# Nanobody design against a Paludibacterium PAAR motif-containing protein

The target was a PAAR motif-containing protein from Paludibacterium.

Target sequence: MTTAQPYYLATIGSRTRRGGTVVTASSGMELIARVGDKVRYPDGSETEIVSGAGSLLLIAGRPAAIVGSELANGDRIVTTTQTSCAVMPEGKRAVGFLDPAYLGH

Starting nanobody, numbered sequentially rather than by an antibody scheme: QVKLEESGGGLVQAGGSLRLSCAASGSISSIRDIGWFRQAPGKEREFVADINWDGGSTYYADSVKGRFTIYRDNYKNTVYLQMNSLKPEDTAVYYCNAETKEPGKDYWGQGTQVTVSS

A model of the two together, with the target as the first chain:
Amino acid sequence: MTTAQPYYLATIGSRTRRGGTVVTASSGMELIARVGDKVRYPDGSETEIVSGAGSLLLIAGRPAAIVGSELANGDRIVTTTQTSCAVMPEGKRAVGFLDPAYLGH
Amino acid sequence: QVKLEESGGGLVQAGGSLRLSCAASGSISSIRDIGWFRQAPGKEREFVADINWDGGSTYYADSVKGRFTIYRDNYKNTVYLQMNSLKPEDTAVYYCNAETKEPGKDYWGQGTQVTVSS
Repeated sequence: MTTAQPYYLATIGSRTRRGGTVVTASSGMELIARVGDKVRYPDGSETEIVSGAGSLLLIAGRPAAIVGSELANGDRIVTTTQTSCAVMPEGKRAVGFLDPAYLGH
Repeated sequence: QVKLEESGGGLVQAGGSLRLSCAASGSISSIRDIGWFRQAPGKEREFVADINWDGGSTYYADSVKGRFTIYRDNYKNTVYLQMNSLKPEDTAVYYCNAETKEPGKDYWGQGTQVTVSS
């Protein structure tokens, strides 16, 4: 039997597949990143996070970013600095999960 | 499960060329992107290039743009990295990586050594 796996929340310091690092986030305990937060590359360029937890978790009106979140340039978050907080997209109610069109309402 | 077998590494003089191969097998329909990372001694593993499995879009690290070309042979389920104009700073172990459509789940090859002498 297969169950849904957890998708851990991304943070400042989360890394992306193509070598970016999350550099902005919400305030708070884990400095959790959200859709709209920024990723910076070693060459100084930046992109933004465009998908996340969808309706499963909103932080100040924006979906939380997760491992697997897509960036505007097609890159993706692949690591996080914490293992305490995750979302589980089980069932039929994961509206906007990893959907760049979902804006948080 | 996806299995990745790398080949093509070796020793080459600066300015030379090598072609790396990564043969994918197993659950290859689960692959979203496949590509190459490299790690020099004492450094973090860094992204080199990848190709979207279904769409063929390619992406390159700045340090290799114009010198390296990634491409796929659809009939062999094999991804190639053509490395031209090699420099000593390209010396590293090169790893094939397949990121699956399930976020956070990927597979790695064993690594192949590329050494560029001056």

All structures and changes in binding were predicted computationally, and none was measured in the lab.

## 1. D33G and Y59F

The D33G/Y59F candidate was predicted to bind about as well as the starting nanobody, which remained the parent sequence. In CDR1, D33 had only grazed target R17 and R18, and glycine made no steady contact. In CDR2, F59 lay against target R18 as tyrosine had, suggesting that this contact did not need the hydroxyl. Binder P103 lost its contact with target G68.

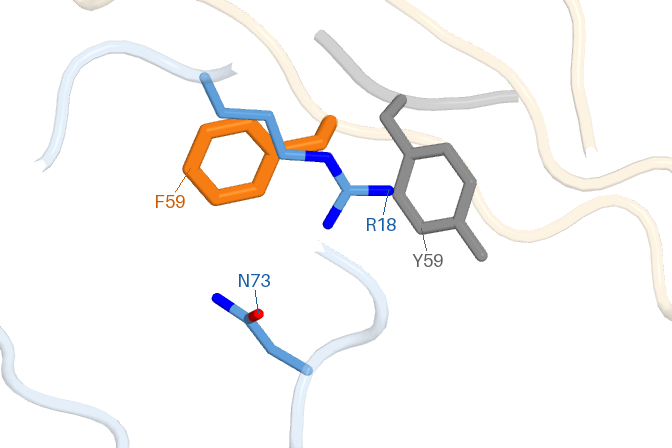
Y59F near target R18 and N73, with the old side chain in gray, the new one in orange and target residues in blue. Each close-up shows one of several predicted models, with close polar atoms joined by dashes; the discussion ignores those that don't recur across predictions.

## 2. G35P

According to the model, G35P likely diminished binding severely, and it was discarded. G35 in CDR1 had barely reached target R17, and with proline there the nanobody could not be placed reliably. Proline restricts the backbone and removes its amide hydrogen, so it may have distorted the strand beneath the binding surface.

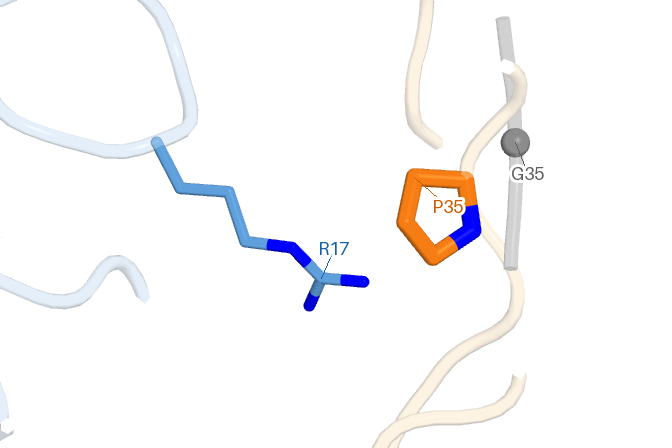
G35P beside target R17.

## 3. R32T and D50N

Following R32T and D50N, the complex showed greatly impaired predicted binding, and neither mutation was kept. D50 in CDR2 had formed salt bridges with target R17 and R18, while R32 in CDR1 had rested against target R76 despite their like charges. The candidate had no dependable pose. Removing the charge that paired with the arginines was a plausible cause, although R32T may have contributed.

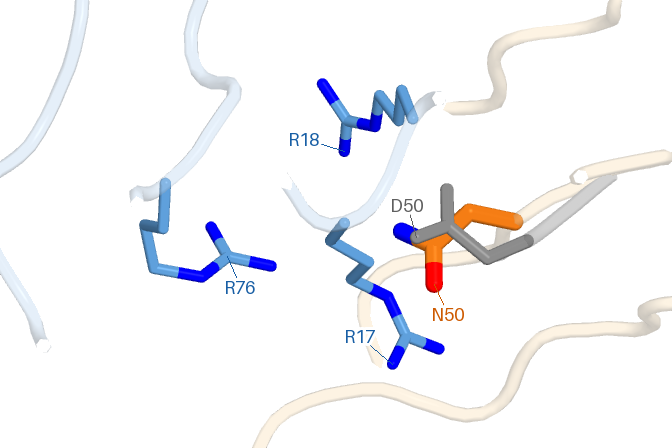
D50N, overlaid on the parent's pose, with target R17, R18 and R76.

## 4. D50E

In the predictions, D50E appeared to compromise binding, so the parent sequence stood. Glutamate retained the charge that D50 had offered target R17 and R18, yet no convincing binding arrangement emerged. Its side chain is longer by a methylene group, which suggested that these salt bridges depended on where the carboxylate sat as well as on its charge.

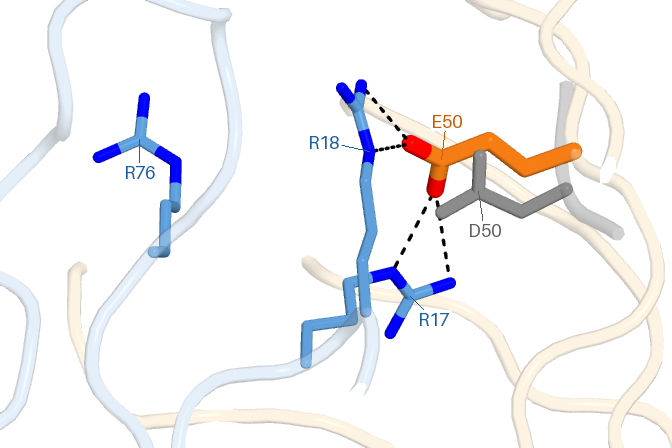
D50E with target R17, R18 and R76.

## 5. E99D

The E99D candidate was expected to bind more avidly than the parent sequence and replaced it. In CDR3, E99 had lain against target R17 and R76 and formed a salt bridge with R76. Aspartate preserved that bridge and the R17 contact but no longer packed against R76.

Elsewhere, binder R32 gained a hydrogen bond to the backbone of target G74, and binder D33 gained a salt bridge with target R18. The shorter acid may have let CDR1 settle more closely onto the target.

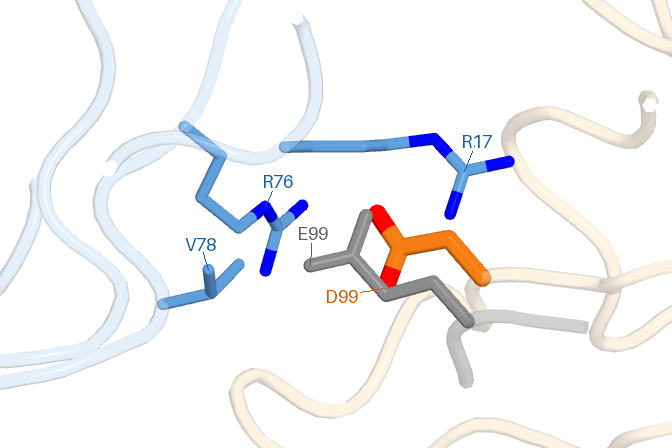
E99D with target R17, R76 and V78.

## 6. D33A and E102D

The model indicated that D33A with E102D likely had little effect on binding, and the pair was not adopted. Alanine gave up the salt bridge from D33 to target R18, while neither acid at CDR3 position 102 held a steady contact. Binder D50 now packed against target R18, binder N52 hydrogen-bonded to it, and binder K65 formed a salt bridge with target D43. These gains may have offset the loss.

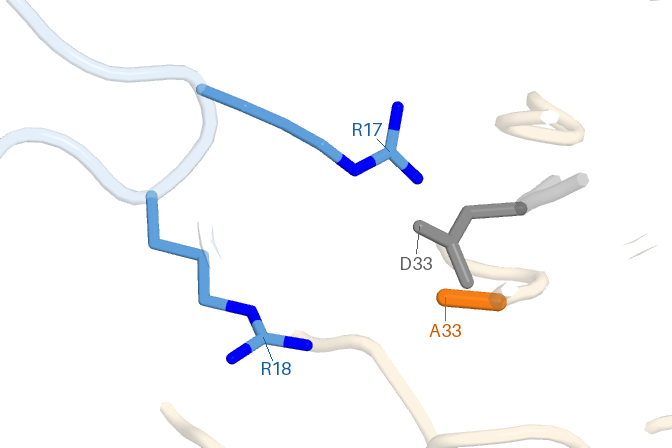
D33A beside target R17 and R18.

## 7. R32L and D99G

After R32L and D99G, modelled binding was sharply impaired, and the parent sequence was retained. The mutations removed both the arginine that bonded to the backbone of target G74 and the aspartate that paired with target R76 and touched R17. No reliable complex was obtained. Losing an acid opposite this basic patch was a reasonable explanation, but the two effects could not be separated.

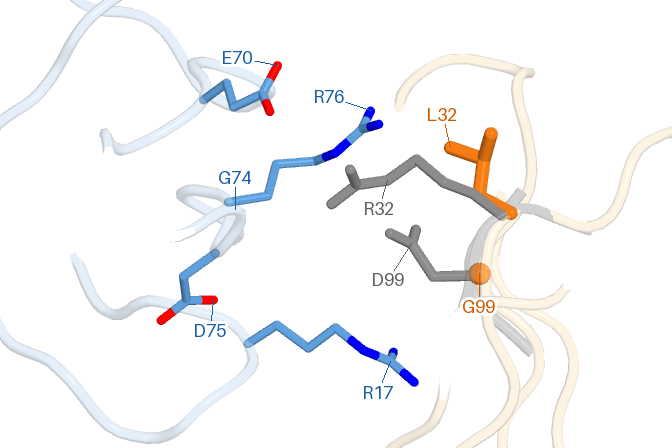
R32L and D99G, overlaid on the parent's pose, with target R17, E70, G74, D75 and R76.

## 8. K105Y

Computationally, K105Y appeared neutral, so the parent sequence stayed as it was. K105 in CDR3 had no persistent target contact, and tyrosine only brushed target Q5. The backbones of binder T100 and K101 gained hydrogen bonds to target R76, but these brought no evident advantage.

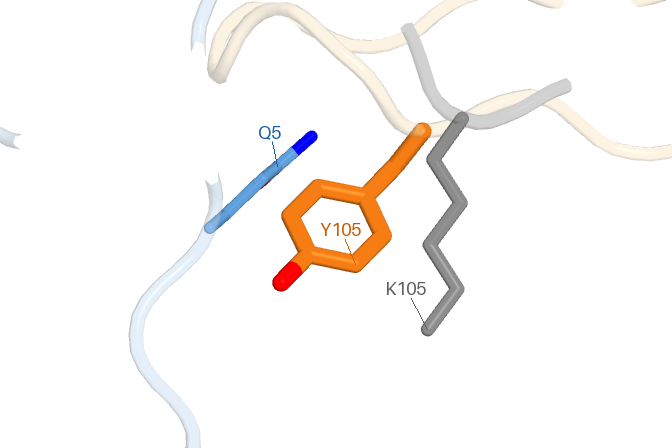
K105Y near target Q5.

## 9. K105L

The K105L candidate was predicted to bind about as well as the parent sequence and was set aside. Leucine, like lysine, made no lasting contact with the target. With charged, aromatic and aliphatic side chains faring alike, position 105 seemed to lie at the margin of the interface.

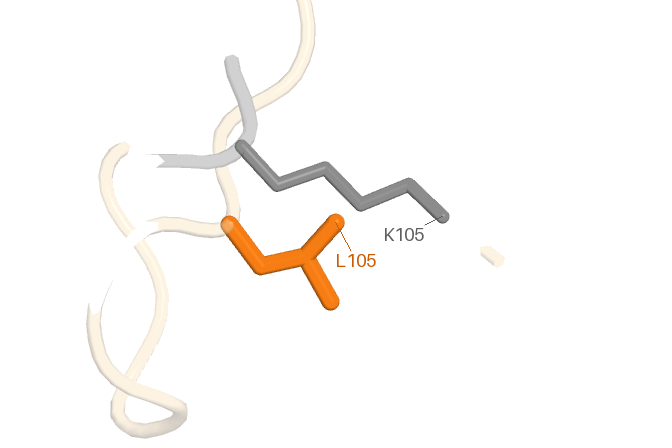
K105L, with no target residue close enough to be drawn.

## 10. Y59G and N97F

By the model's account, Y59G with N97F likely left binding much the same, and neither was carried forward. Glycine lost most of the contact between Y59 and target R18. In CDR3, F97 replaced a hydrogen bond to target R17 with packing against it.

The pose also shifted. Binder D33 traded its salt bridge with target R18 for bridges with R17 and R76, and framework F47 took over from F37 against target R17. Binder R32 lost its bond to target G74. This rearrangement made it unsafe to call either mutation harmless alone.

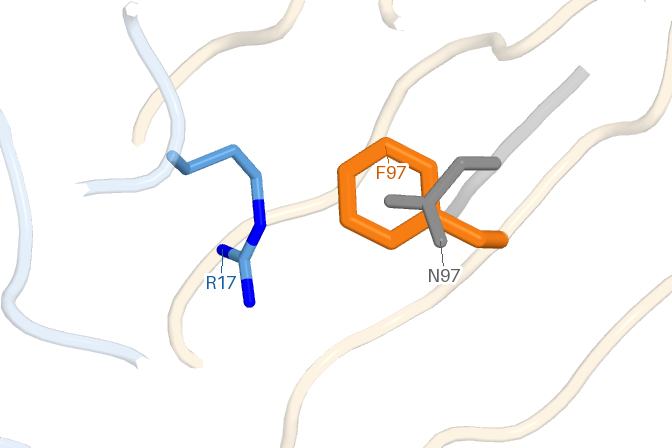
N97F beside target R17.

## 11. D33T and G104L

Following D33T and G104L, the complex showed improved predicted binding, and both joined E99D in the parent sequence. G104 in CDR3 had made no steady contact, whereas leucine nestled against target Q5, Y7 and V67. T33 exchanged the salt bridge with target R18 for a hydrogen bond to R17. Binder Y59 also gained a hydrogen bond to the backbone of target N73, and the binder's T100 backbone gained one to target R76.

Covering the partly nonpolar surface around target Y7 and V67 was an attractive explanation, although neither mutation was tested alone.

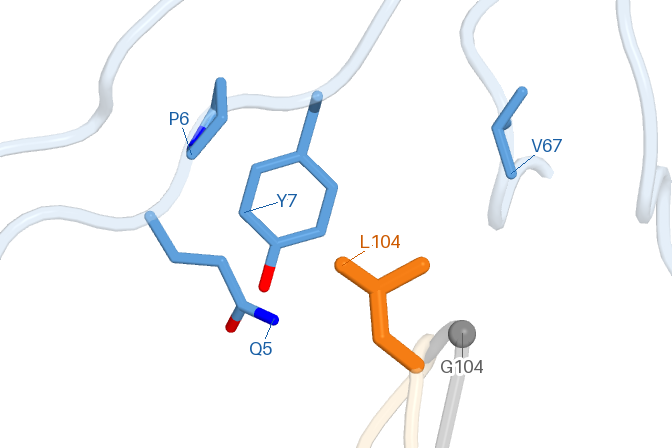
G104L with target Q5, P6, Y7 and V67.

## 12. G55S and K105Y

In the calculations, G55S with K105Y appeared to boost binding, and this candidate became the parent sequence. CDR2 position 55 had no steady target contact before or after, and Y105 again only skimmed target Q5. Binder P103 gained contact with target R76, while the hydrogen bonds from binder T33 to target R17 and from binder Y59 to target N73 disappeared.

The contacts did not explain the gain. K105Y alone had been neutral in a different parent, which was not enough to credit G55S.

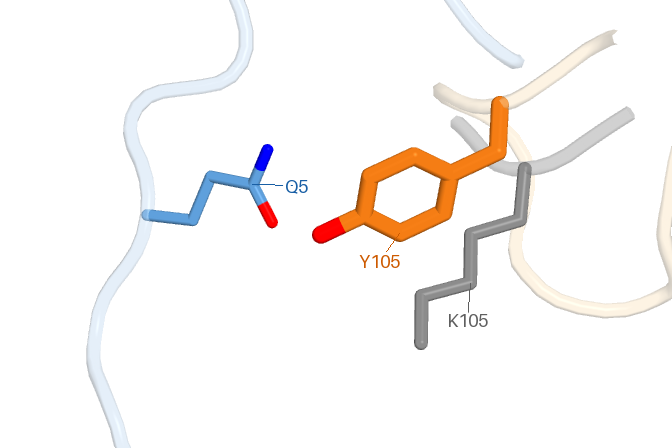
K105Y beside target Q5.

## 13. D50N and T100Y

The D50N/T100Y candidate was expected to bind far less avidly than the parent sequence and was dropped. N50 offered only a hydrogen bond to target R18 in place of salt bridges to R17 and R18. In CDR3, Y100 preserved the backbone hydrogen bond to target R76.

Binder N97 lost its backbone bond to target R17, while binder D106 gained a salt bridge to that arginine and binder Y59 met target N73. As in candidate 3, the missing charge at position 50 was the leading suspect, though it was not isolated.

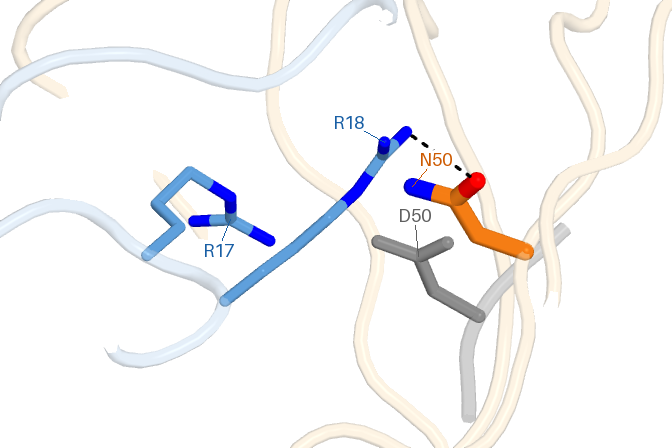
D50N with target R17 and R18.

## 14. Y59W and E102P

The model suggested that Y59W with E102P likely diminished binding, so neither was kept. W59 stayed against target R18 and also reached N73. P102 settled against target L98, where glutamate had only grazed target Y7 and R76.

Binder D99 moved its packing from target R17 to R76, and binder L104 added target G68 and R76. However, target R76 lost its packing with binder R32 and its bond to the T100 backbone. The new contacts may have come at the expense of more useful ones.

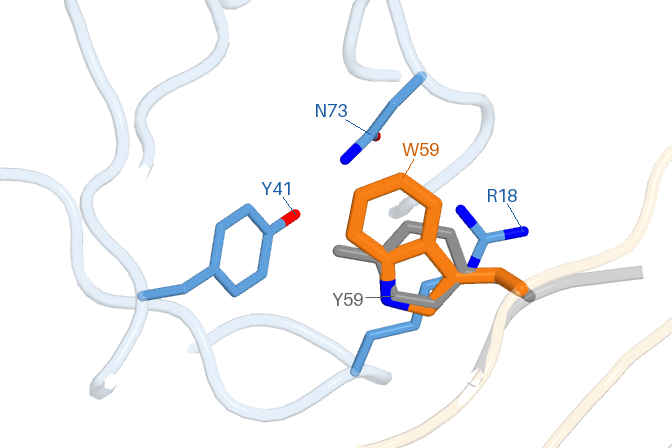
Y59W with target R18, Y41 and N73.

## 15. Y59R

After Y59R, computed binding was greatly impaired, and the parent sequence kept its tyrosine. R59 still lay against target R18, but now placed a positive charge beside it. Binder D62 lost its packing against target D43 and binder N97 its backbone bond to target R17, although binder T33 regained a hydrogen bond to R17. Charge repulsion was a likely cause, since candidates with uncharged phenylalanine or glycine here had been tolerated.

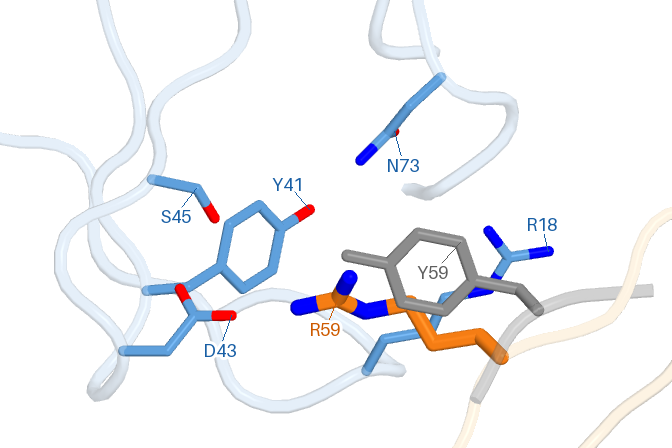
Y59R with target R18, Y41, D43, S45 and N73.

## 16. T33S and P103G

In the predictions, T33S with P103G appeared neutral, and the parent sequence was unchanged. S33 hydrogen-bonded to target R17, against which threonine had rested. P103 in CDR3 had contacted target Y7, G68, R76 and L98, whereas glycine only brushed the surface, and binder L104 lost target V67. A new hydrogen bond from the binder's E102 backbone to target Y7 may, together with that from S33, have compensated.

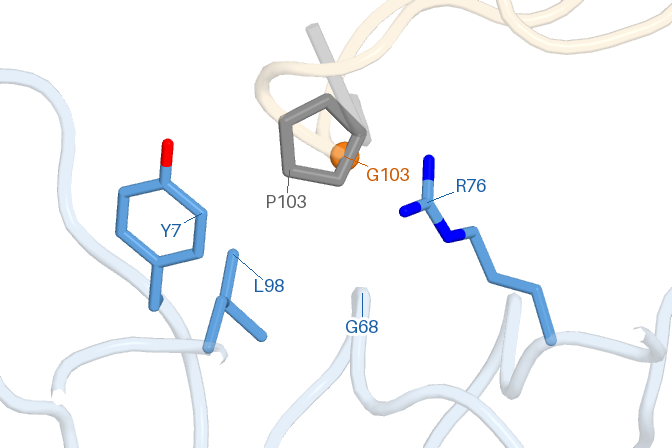
P103G with target Y7, G68, R76 and L98.

## 17. T100I and L104M

The T100I/L104M candidate was predicted to bind less avidly than the parent sequence and was not retained. I100 kept the backbone hydrogen bond to target R76, and binder K101 added another. M104 still touched target Q5 and Y7 but lost V67, while binder P103 lost target Y7. Branched leucine may have fitted this patch better than flexible methionine, although an effect of T100I could not be excluded.

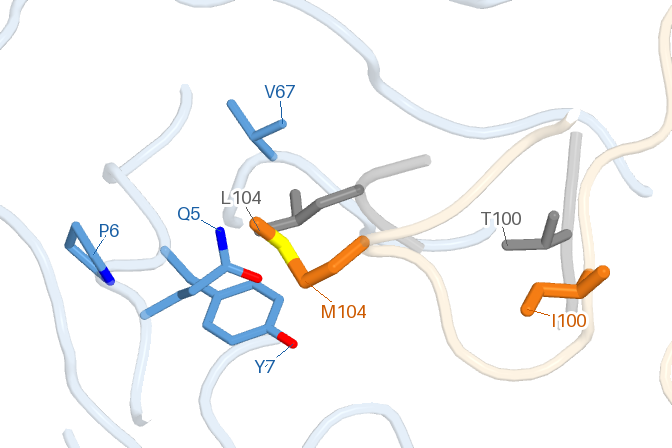
L104M and T100I with target Q5, P6, Y7 and V67.

## 18. A98Y

According to the model, A98Y likely weakened binding, and alanine was kept. Both residues at this CDR3 position made only glancing contact with target R17. Farther along the loop, P103 came away from target Y7, G68 and R76, while L104 picked up G68 and R76. The bulky ring therefore seemed to act indirectly, by changing how CDR3 sat on the target.

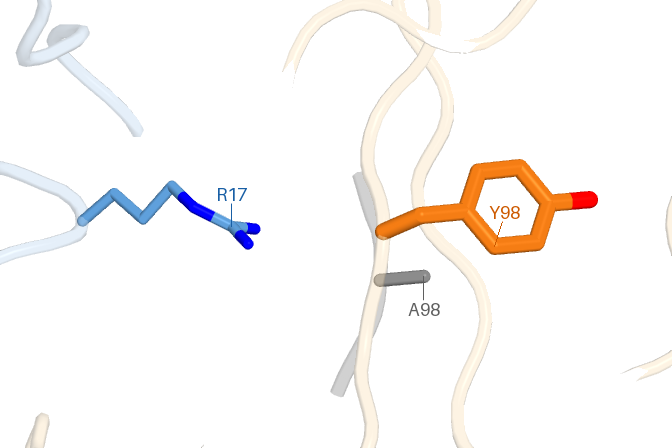
A98Y near target R17.

## 19. D50L

Following D50L, the complex showed severely impaired predicted binding, and the mutation was discarded. Leucine could not reproduce the salt bridges from D50 to target R17 and R18, and no trustworthy pose was found. A nonpolar side chain probably left these arginines without an important charge partner, consistent with the smaller penalty for glutamate.

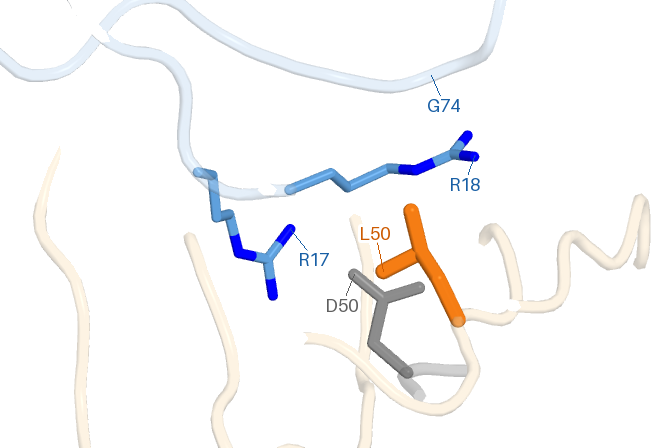
D50L with target R17, R18 and G74.

## The final design

Candidate 12 was the best overall and was predicted to bind far better than the starting nanobody, with a confidently modelled interface. It carried D33T, G55S, E99D, G104L and K105Y.

Final sequence: QVKLEESGGGLVQAGGSLRLSCAASGSISSIRTIGWFRQAPGKEREFVADINWDSGSTYYADSVKGRFTIYRDNYKNTVYLQMNSLKPEDTAVYYCNADTKEPLYDYWGQGTQVTVSS

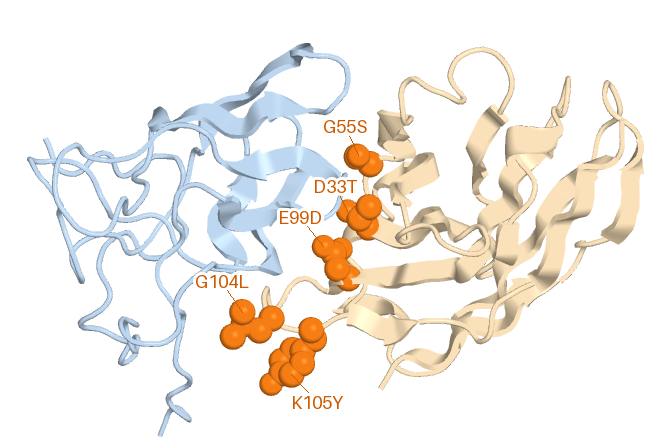
The final complex, with the target in pale blue, the binder in pale orange and side chains that differ from the start as orange spheres.

## What the target wanted from a binder

The predictions favored short acidic side chains facing the target's arginines, with binder D50 bridging to R17 and R18, and binder D99 to R76. Aspartate outperformed glutamate at both positions. Around them, binder F37, F47 and Y59 set aromatic rings against target R17 or R18. Hydrogen bonds ran from binder N97 to target R17, from binder R32 to the target's G74 backbone, and from the binder's T100 backbone to target R76.

The favored design also covered the patch around target Y7 and V67 with P103 and L104. Leucine seemed the preferred residue at 104, though it was only tested alongside other mutations, while the proline appeared replaceable. Binder position 33 accepted several small residues, and position 105 tolerated varied chemistry.

The predictions disfavored every tested replacement of binder D50, as well as proline at 35, arginine at 59 and a bulky ring at 98. Removing R32 and D99 together was also costly. Additional contacts alone did not ensure better predicted binding.